Student: The target is a DUF5615 domain-containing protein from Chloroflexota.

Target sequence: MTGKPIKLLLDEHIWEGLTEALTQRGYDVVHIANTEQRGIDDELLLALATAEGRAVLTYNVRHFVPLVRLWYEAGREHAGVILSTQLPPGELLRQVEMLLTTLSADELKNTARWLQEFGADS

Starting minibinder: NDLKYRMVFERGGGRLEITFEKIEDPIAERLYQEIQKALKKGDLEKAERVLQEFLDRYFPNEFNQ

Predicted complex (target, then binder):
């Protein structure tokens, strides 16, 4: 495999239908609400995602930006964070799939990326 | 560049890059310039504090579906 595909963990507030839509398209996606870890805080969510090699998709920009910076300062690696504002379901799916087809897991690792970078000119 | 705000936190062997769409608001521009100034000085704590103000103003916690 030339470059590993991104695996996702969706934050509690992300549209749950995104999980099914992306899974049907062959992507490895888990929604936190569908796990025994439902309701965990943001640092525990990032830690869980990292342990499973998953990037986090979140609308909680305010909390995740300082979190990833603190991890960086502590020398802790993560599989990446995708930051977004809320989007209608169709646009969310389109932009996430564009990101997943554009980036490898290695390219996203240890970064925080703005989802709308992948959808402005649909 | 002119379409995006870009913030790069760099220390030792690590690098964190965060990007945002440019916001057409003089306050957003001032906060961004303050963040850039703090980053150039290596004052990461100040850069984070100003970033928090920027995020509080322009990215409130509205994410229920």
């Amino acid at each position: 495999m030339t470059g590993k595909p991104i695996k996702l963990l969706l934050d509690e507030h992300i549209w749950e239908g995104l999980t099914e839509a992306l899974t049907q398209r062959g992507y490895d996606v888990v929604h936190i609400a569908n796990t025994e870890q439902r309701g965990i805080d943001d640092e525990l969510l990032l830690a869980l995602a990292t342990a499973e090699g998953r990037a986090v998709l979140t609308y909680n920009v305010r909390h995740f930006v300082p979190l990833v910076r603190l991890w960086y300062e502590a020398g802790r690696e993560h599989a990446g964070v995708i930051l977004s504002t809320q989007l209608p379901p169709g646009e969310l799916l389109r932009q996430v799939e564009m990101l997943l087809t554009t980036l490898s897991a290695d390219e996203l690792k240890n970064t925080a990326r703005w989802l709308q970078e992948f959808g402005a000119d649909s | 560049n002119d379409l995006k705000y870009r913030m790069v936190f760099e220390r030792g062997g690590g690098r964190l890059e965060i990007t945002f769409e440019k916001i057409e608001d003089p306050i957003a521009e001032r906060l961004y310039q303050e963040i850039q100034k703090a980053l150039k000085k290596g004052d990461l704590e100040k850069a984070e504090r100003v970033l928090q103000e920027f995020l509080d103003r322009y990215f409130p916690n509205e994410f229920n579906q």

Nothing here is measured: the structures and all effects on binding are computed predictions.

What does Y5->F/E21->P do, in the binder's first and second strands?

Tutor: The starting design has no reliable placement on the target, so none of its residues can be assigned contacts. Predicted affinity stays about level, and the start remains the running best. In the variant, P21 rests against target W114, while F5 finds no lasting partner.

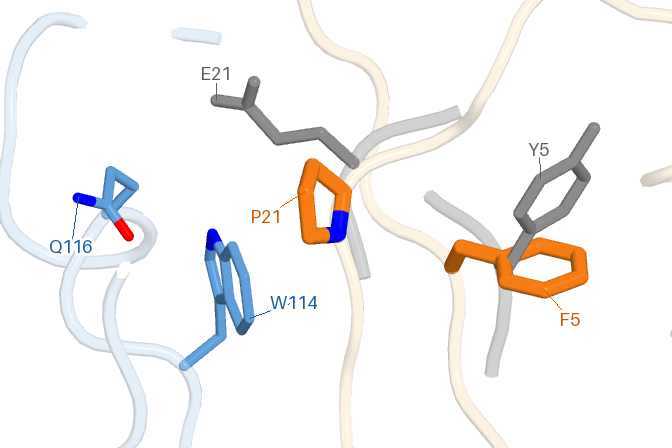
Y5->F/E21->P with target W114 and Q116, showing old side chains in gray, new ones in orange and target residues in blue. In every panel, a dashed line is a polar contact in that particular model; some don't hold up in repeat predictions, and the text doesn't count them.

Student: What about Q65->M, at the binder's C-terminus?

Tutor: It is expected to make little difference. With methionine in place of the polar glutamine, the binder's position is still uncertain.

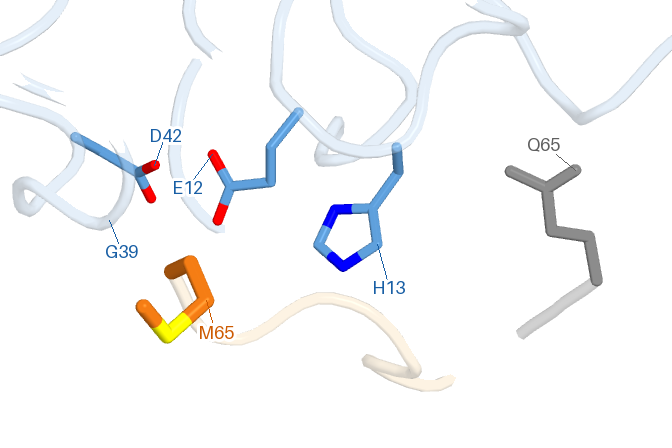
Q65->M with target E12, H13, G39 and D42, the old binder overlaid on the new pose.

Student: And F59->E/N64->K, in the loop leading to that end?

Tutor: This design is predicted to bind more weakly. It has no dependable pose to explain why. Losing a hydrophobic ring could be costly, but the two mutations can't be judged separately.

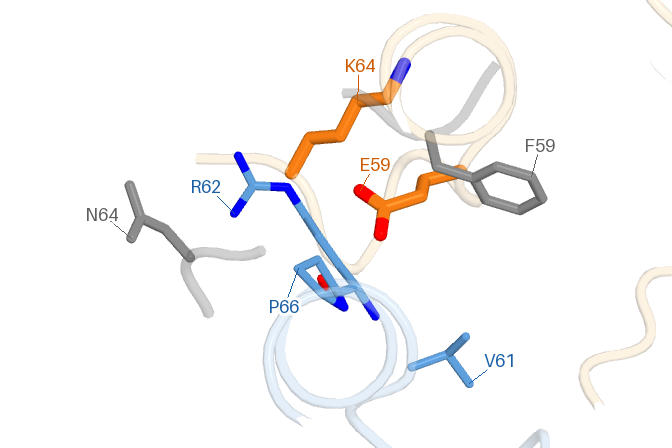
F59->E/N64->K with target V61, R62 and P66, the old binder overlaid on the new pose.

Student: E21->R reverses a charge on the second strand. What follows?

Tutor: Predicted binding is essentially unchanged, and the placement stays unresolved. Charge at this position seems to matter little in this background.

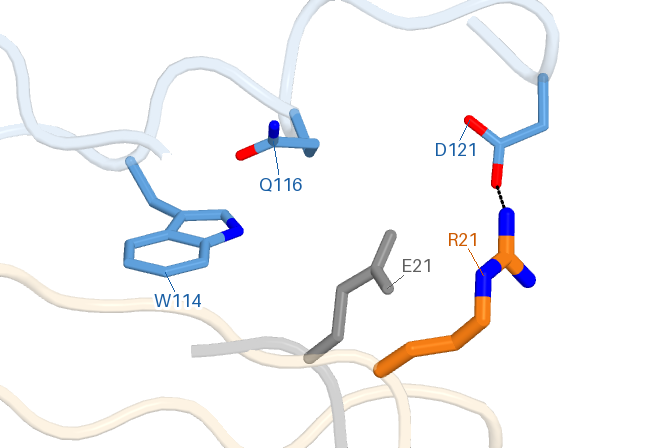
E21->R with target W114, Q116 and D121.

Student: How does E10->R/R11->I fare, on the first strand?

Tutor: The pair is expected to hurt. It removes an acid, shifts an arginine and adds a hydrophobic side chain, but there are no trustworthy contacts to show which matters.

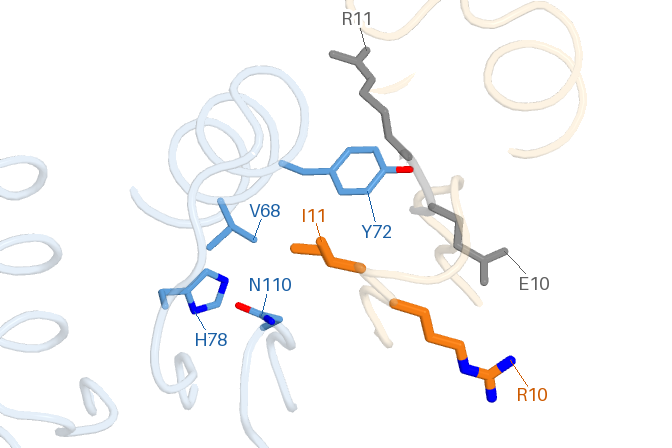
E10->R/R11->I with target V68, Y72, H78 and N110, the old binder overlaid on the new pose.

Student: What happens with T19->K, on the second strand?

Tutor: Predicted affinity falls, again without a clear pose. Threonine is branched at its beta carbon and suits strands, so a long, charged lysine may fit less well.

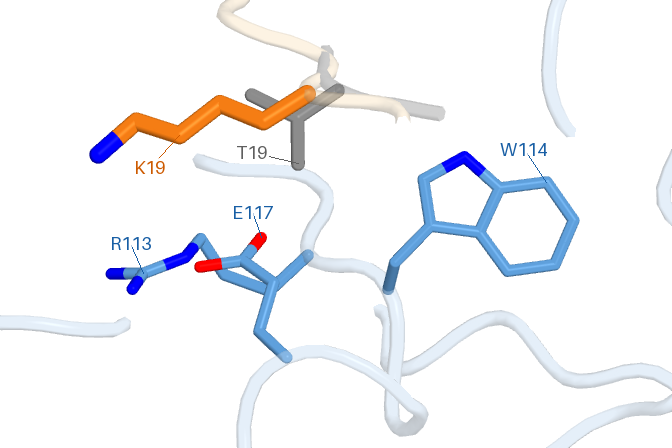
T19->K with target R113, W114 and E117.

Student: Back at the C-terminus, what does Q65->R do?

Tutor: It is predicted to bind about as well as the start, which is still the running best. R65 only grazes target H13. Neither methionine nor arginine changes much here, suggesting that the tip contributes little.

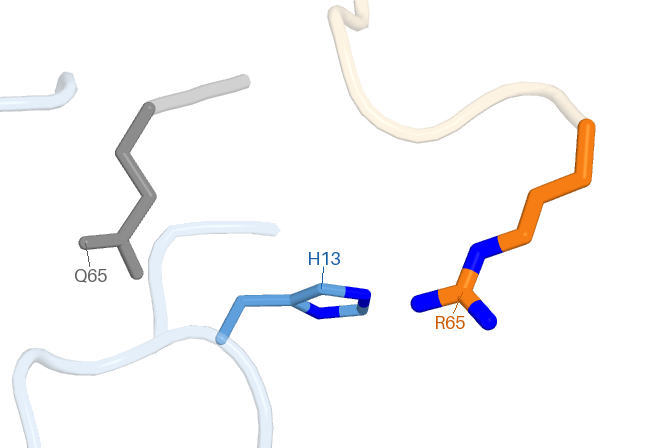
Q65->R with target H13, the old binder overlaid on the new pose.

Student: And K4->V, early in the first strand?

Tutor: That is expected to help, and it becomes the running best. The binder now has a defined pose, with V4 against target E117. Valine favors strands, so it may steady the binder's sheet, whose second strand pairs with the target's backbone at A112.

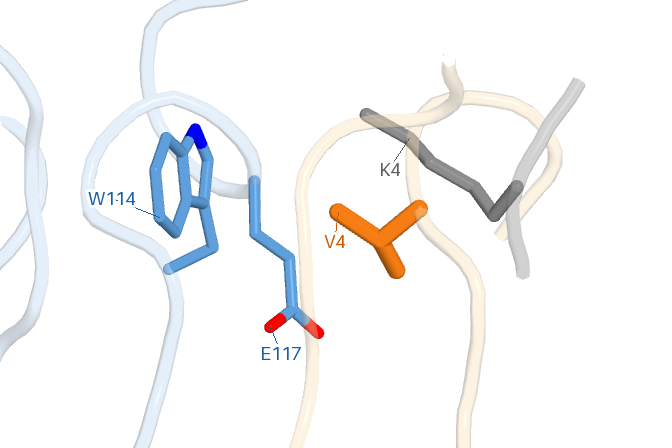
K4->V with target W114 and E117.

Student: With V4 carried forward, what does T19->L replace?

Tutor: Binder T19 pairs backbone to backbone with target A112, and also hydrogen-bonds to target E117 and the backbone of W114. The leucine variant is expected to be a far weaker binder. It can no longer be placed reliably. Leucine, like lysine earlier, lacks threonine's hydroxyl, so the site probably needs a small hydrogen-bonding side chain.

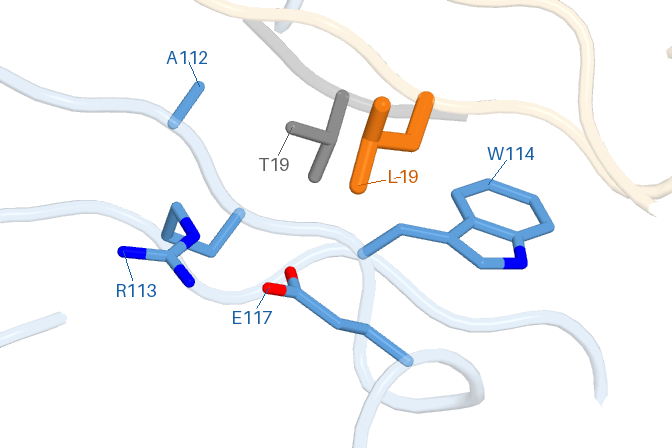
T19->L with target A112, R113, W114 and E117.

Student: What about R6->N, on the first strand?

Tutor: Binder R6 forms a salt bridge with target E117, though it also lies near the like-charged target R113. The modelled interface deteriorates. N6 holds no steady contact, and although binder V4, R11 and T19 gain packing elsewhere, that doesn't compensate. The salt bridge seems worth more than the repulsion costs.

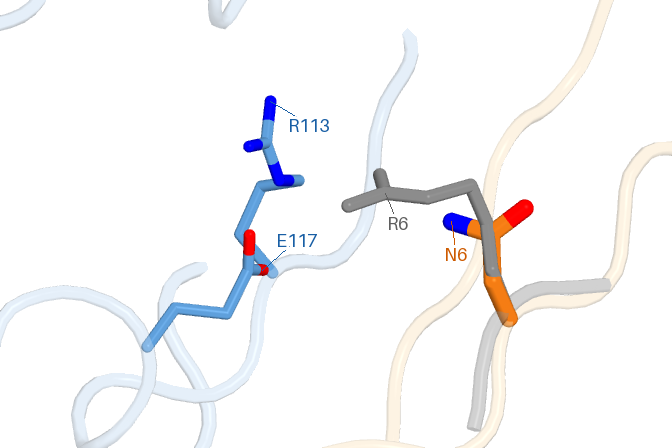
R6->N with target R113 and E117.

Student: How about P60->G, in the C-terminal loop?

Tutor: Binder P60 just brushes target R62. Predicted affinity hardly moves, so the proline stays. G60 makes the same faint contact, and binder V4 picks up target W114. Proline's rigidity appears unimportant here.

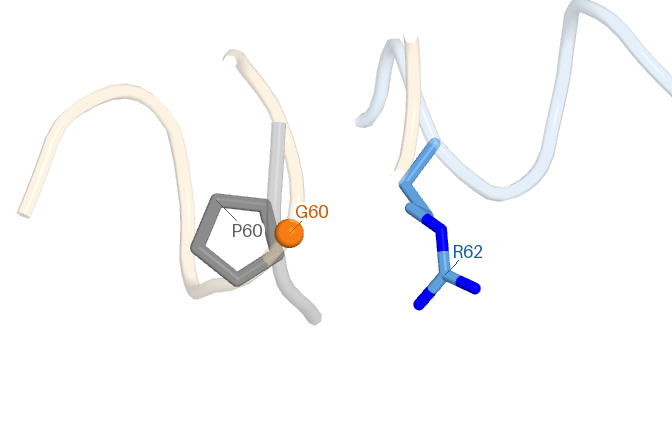
P60->G with target R62.

Student: F9->M exchanges one hydrophobic residue for another on the first strand. What is the effect?

Tutor: Binder F9 lies against target Y72 and hydrogen-bonds to it through the backbone. The exchange is expected to hurt. M9 touches target R69 and Y72 but lacks that hydrogen bond, while binder V4 and I18 gain packing on target W114 and V65, respectively. A rigid ring may hold the strand against the tyrosine better than a flexible chain does.

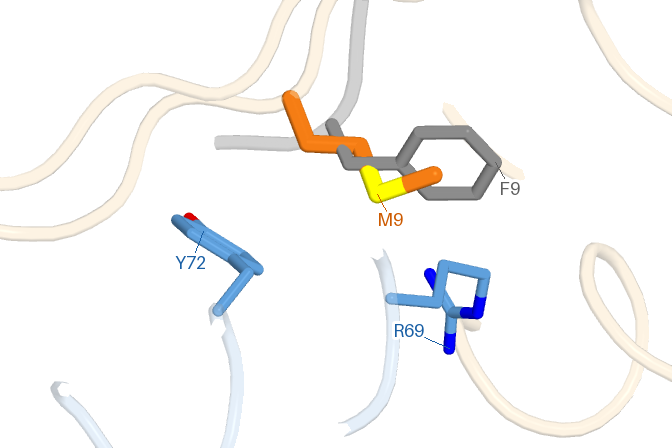
F9->M with target R69 and Y72.

Student: And E17->H/P60->E?

Tutor: On the second strand, binder E17 leans on target T111 and shares a backbone hydrogen bond with A112. Binder P60 has its light touch on target R62. Predicted affinity falls sharply, and the pose becomes uncertain. Disturbing the paired strand is a plausible cause, though neither mutation is tested alone.

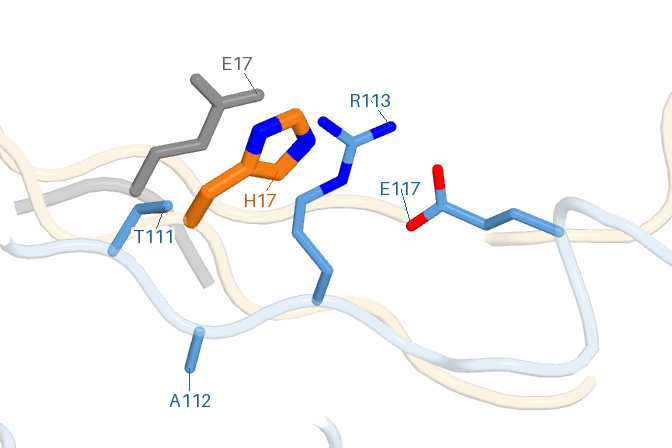
E17->H with target T111, A112, R113 and E117.

Student: What does L55->E/N61->H change?

Tutor: L55, on the binder's second helix, sits against target V65 and P66. N61, in the following loop, touches and hydrogen-bonds to target H63. The design is predicted to bind much more weakly, with no settled placement. Putting a charge against a nonpolar patch is probably costly, but losing the asparagine may contribute too.

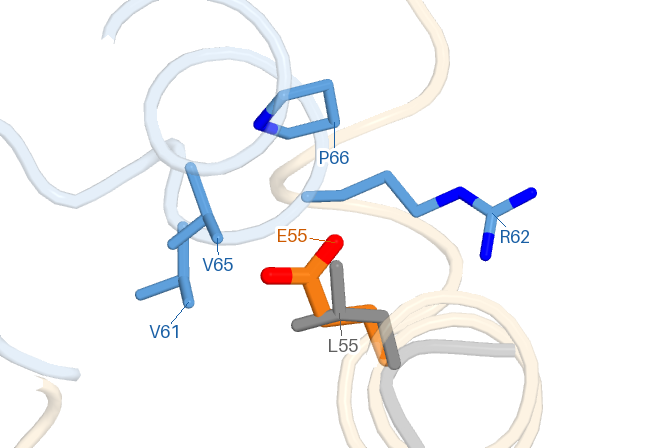
L55->E with target V61, R62, V65 and P66, the variant overlaid on the earlier pose.

Student: What about L16->D, on the second strand?

Tutor: Binder L16 nestles among V68, R69 and Y72 on a target helix. The modelled interface deteriorates severely, leaving no credible pose. Aspartate could in principle pair with the arginine, but it is short, poor in strands and costly to bury. This site probably needs hydrophobic bulk.

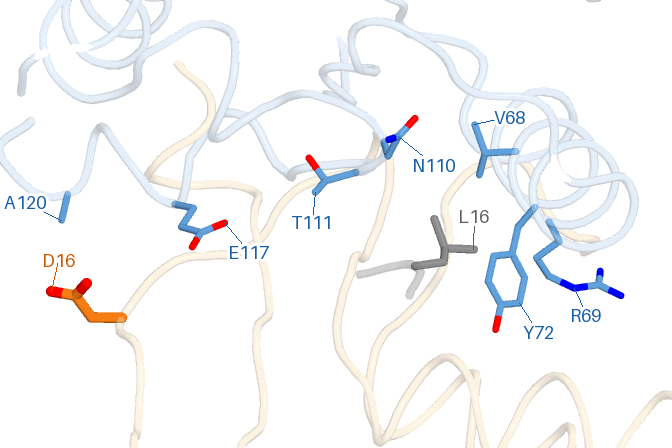
L16->D with target residues including V68, R69 and Y72, the variant overlaid on the earlier pose.

Student: How does E17->Q do by itself?

Tutor: It replaces the glutamate that contacts target T111 and A112, and is expected to hurt greatly. The binder loses its defined position. Glutamine has nearly the same shape, which points to the missing charge, perhaps an attraction to target R113. No such salt bridge is modelled, however, so the contacts don't explain a loss this large.

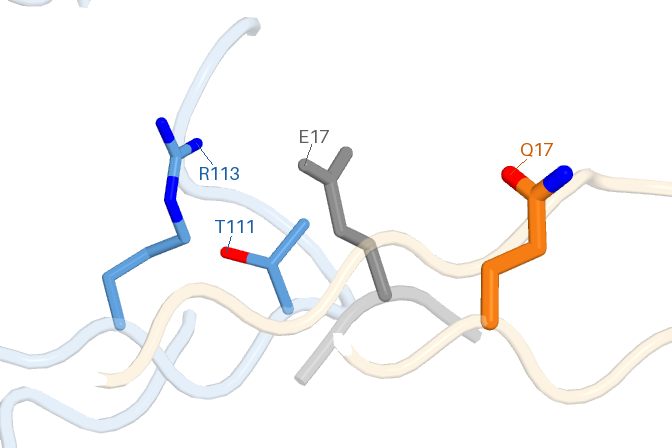
E17->Q with target T111 and R113, the variant overlaid on the earlier pose.

Student: And G14->K, early in the second strand?

Tutor: Binder G14 makes a backbone hydrogen bond to target Y72. With lysine, the design is predicted to bind far more tightly and becomes the running best. K14 keeps that bond, adds one to the tyrosine's backbone, and packs against the residue. These contacts may account for the gain, and replacing a flexible glycine may also firm up the strand.

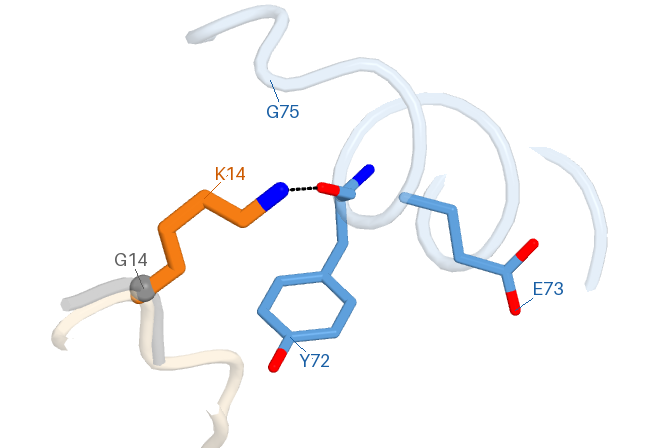
G14->K with target Y72, E73 and G75.

Student: On top of V4 and K14, what does L55->M/E62->H do?

Tutor: Binder L55 covers target V65 and P66, while binder E62, in the loop, has no regular partner. This is expected to be a much weaker binder. M55 meets target V61 and V65 but leaves P66, binder H62 stays unengaged, and K14 loses its bond to the backbone of target Y72. Leucine's branched shape may fit the patch better, although the charge lost at position 62 could also matter.

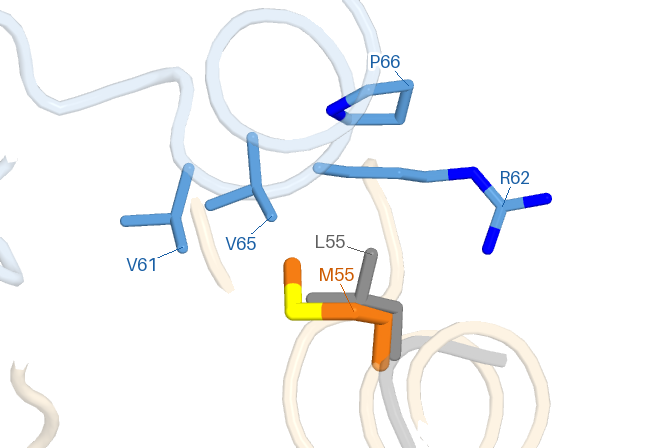
L55->M with target V61, R62, V65 and P66.

Student: What about F20->L/E21->P, on the second strand?

Tutor: Binder F20 presses against target V61, V65 and W114, and E21 also lies on W114. Predicted affinity rises, making this the running best. L20 only skims target V61, V65, L83 and W114, while P21 keeps the tryptophan contact. Binder V4 gains packing on W114 and T19 gains a backbone-to-backbone bond with it, though K14 loses its bond to the backbone of target Y72.

The pair may let the binder and target strands join more fully. Neither mutation can take the credit alone, and E21->P changes little when paired with Y5->F in the starting design.

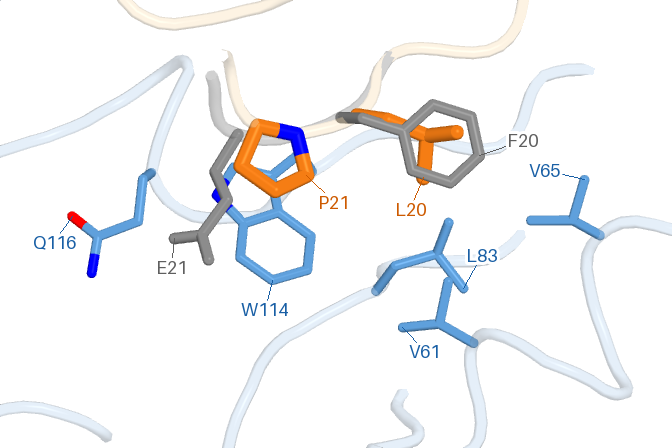
F20->L/E21->P with target V61, V65, L83, W114 and Q116.

Student: Which design is best overall?

Tutor: The one carrying K4->V/G14->K/F20->L/E21->P. It is predicted to bind far more tightly than the start, and its modelled interface is well defined.

Its sequence: NDLVYRMVFERGGKRLEITLPKIEDPIAERLYQEIQKALKKGDLEKAERVLQEFLDRYFPNEFNQ

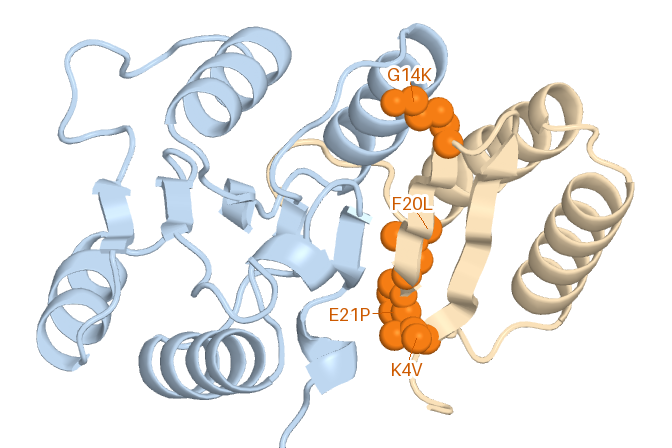
The whole final complex, with the target pale blue, the binder pale orange and the side chains that differ from the start as orange spheres.

Student: So what does this target want from a binder?

Tutor: The predictions favor a binder strand that pairs with target A112 and W114 through positions 17 and 19. They prefer glutamate at 17, even over glutamine, and the small, hydroxyl-bearing threonine at 19. Around that pairing, they favor valine at binder position 4, against target W114 and E117, and arginine at 6 for a salt bridge to E117. Leucine at 20 and proline at 21 are favored as a pair.

On the target helix bearing V68, R69 and Y72, they favor hydrophobic cover from binder L16 and an aromatic ring at 9. Lysine is much preferred to glycine at 14, although its extra contacts don't persist in the best design. Binder L55 covers target V65 and P66, and F59 covers target V61 and W114, but the case for keeping those two rests on double mutations. Binder E48 and D56 add salt bridges to target R69 and R62, which no mutation tests.

The predictions argue against putting acids at the hydrophobic contacts, swapping F9 for methionine, lengthening T19 to leucine or lysine, or removing the charge from R6 or E17. Glycine at binder position 60 and methionine or arginine at 65 appear tolerated, but offer no predicted gain.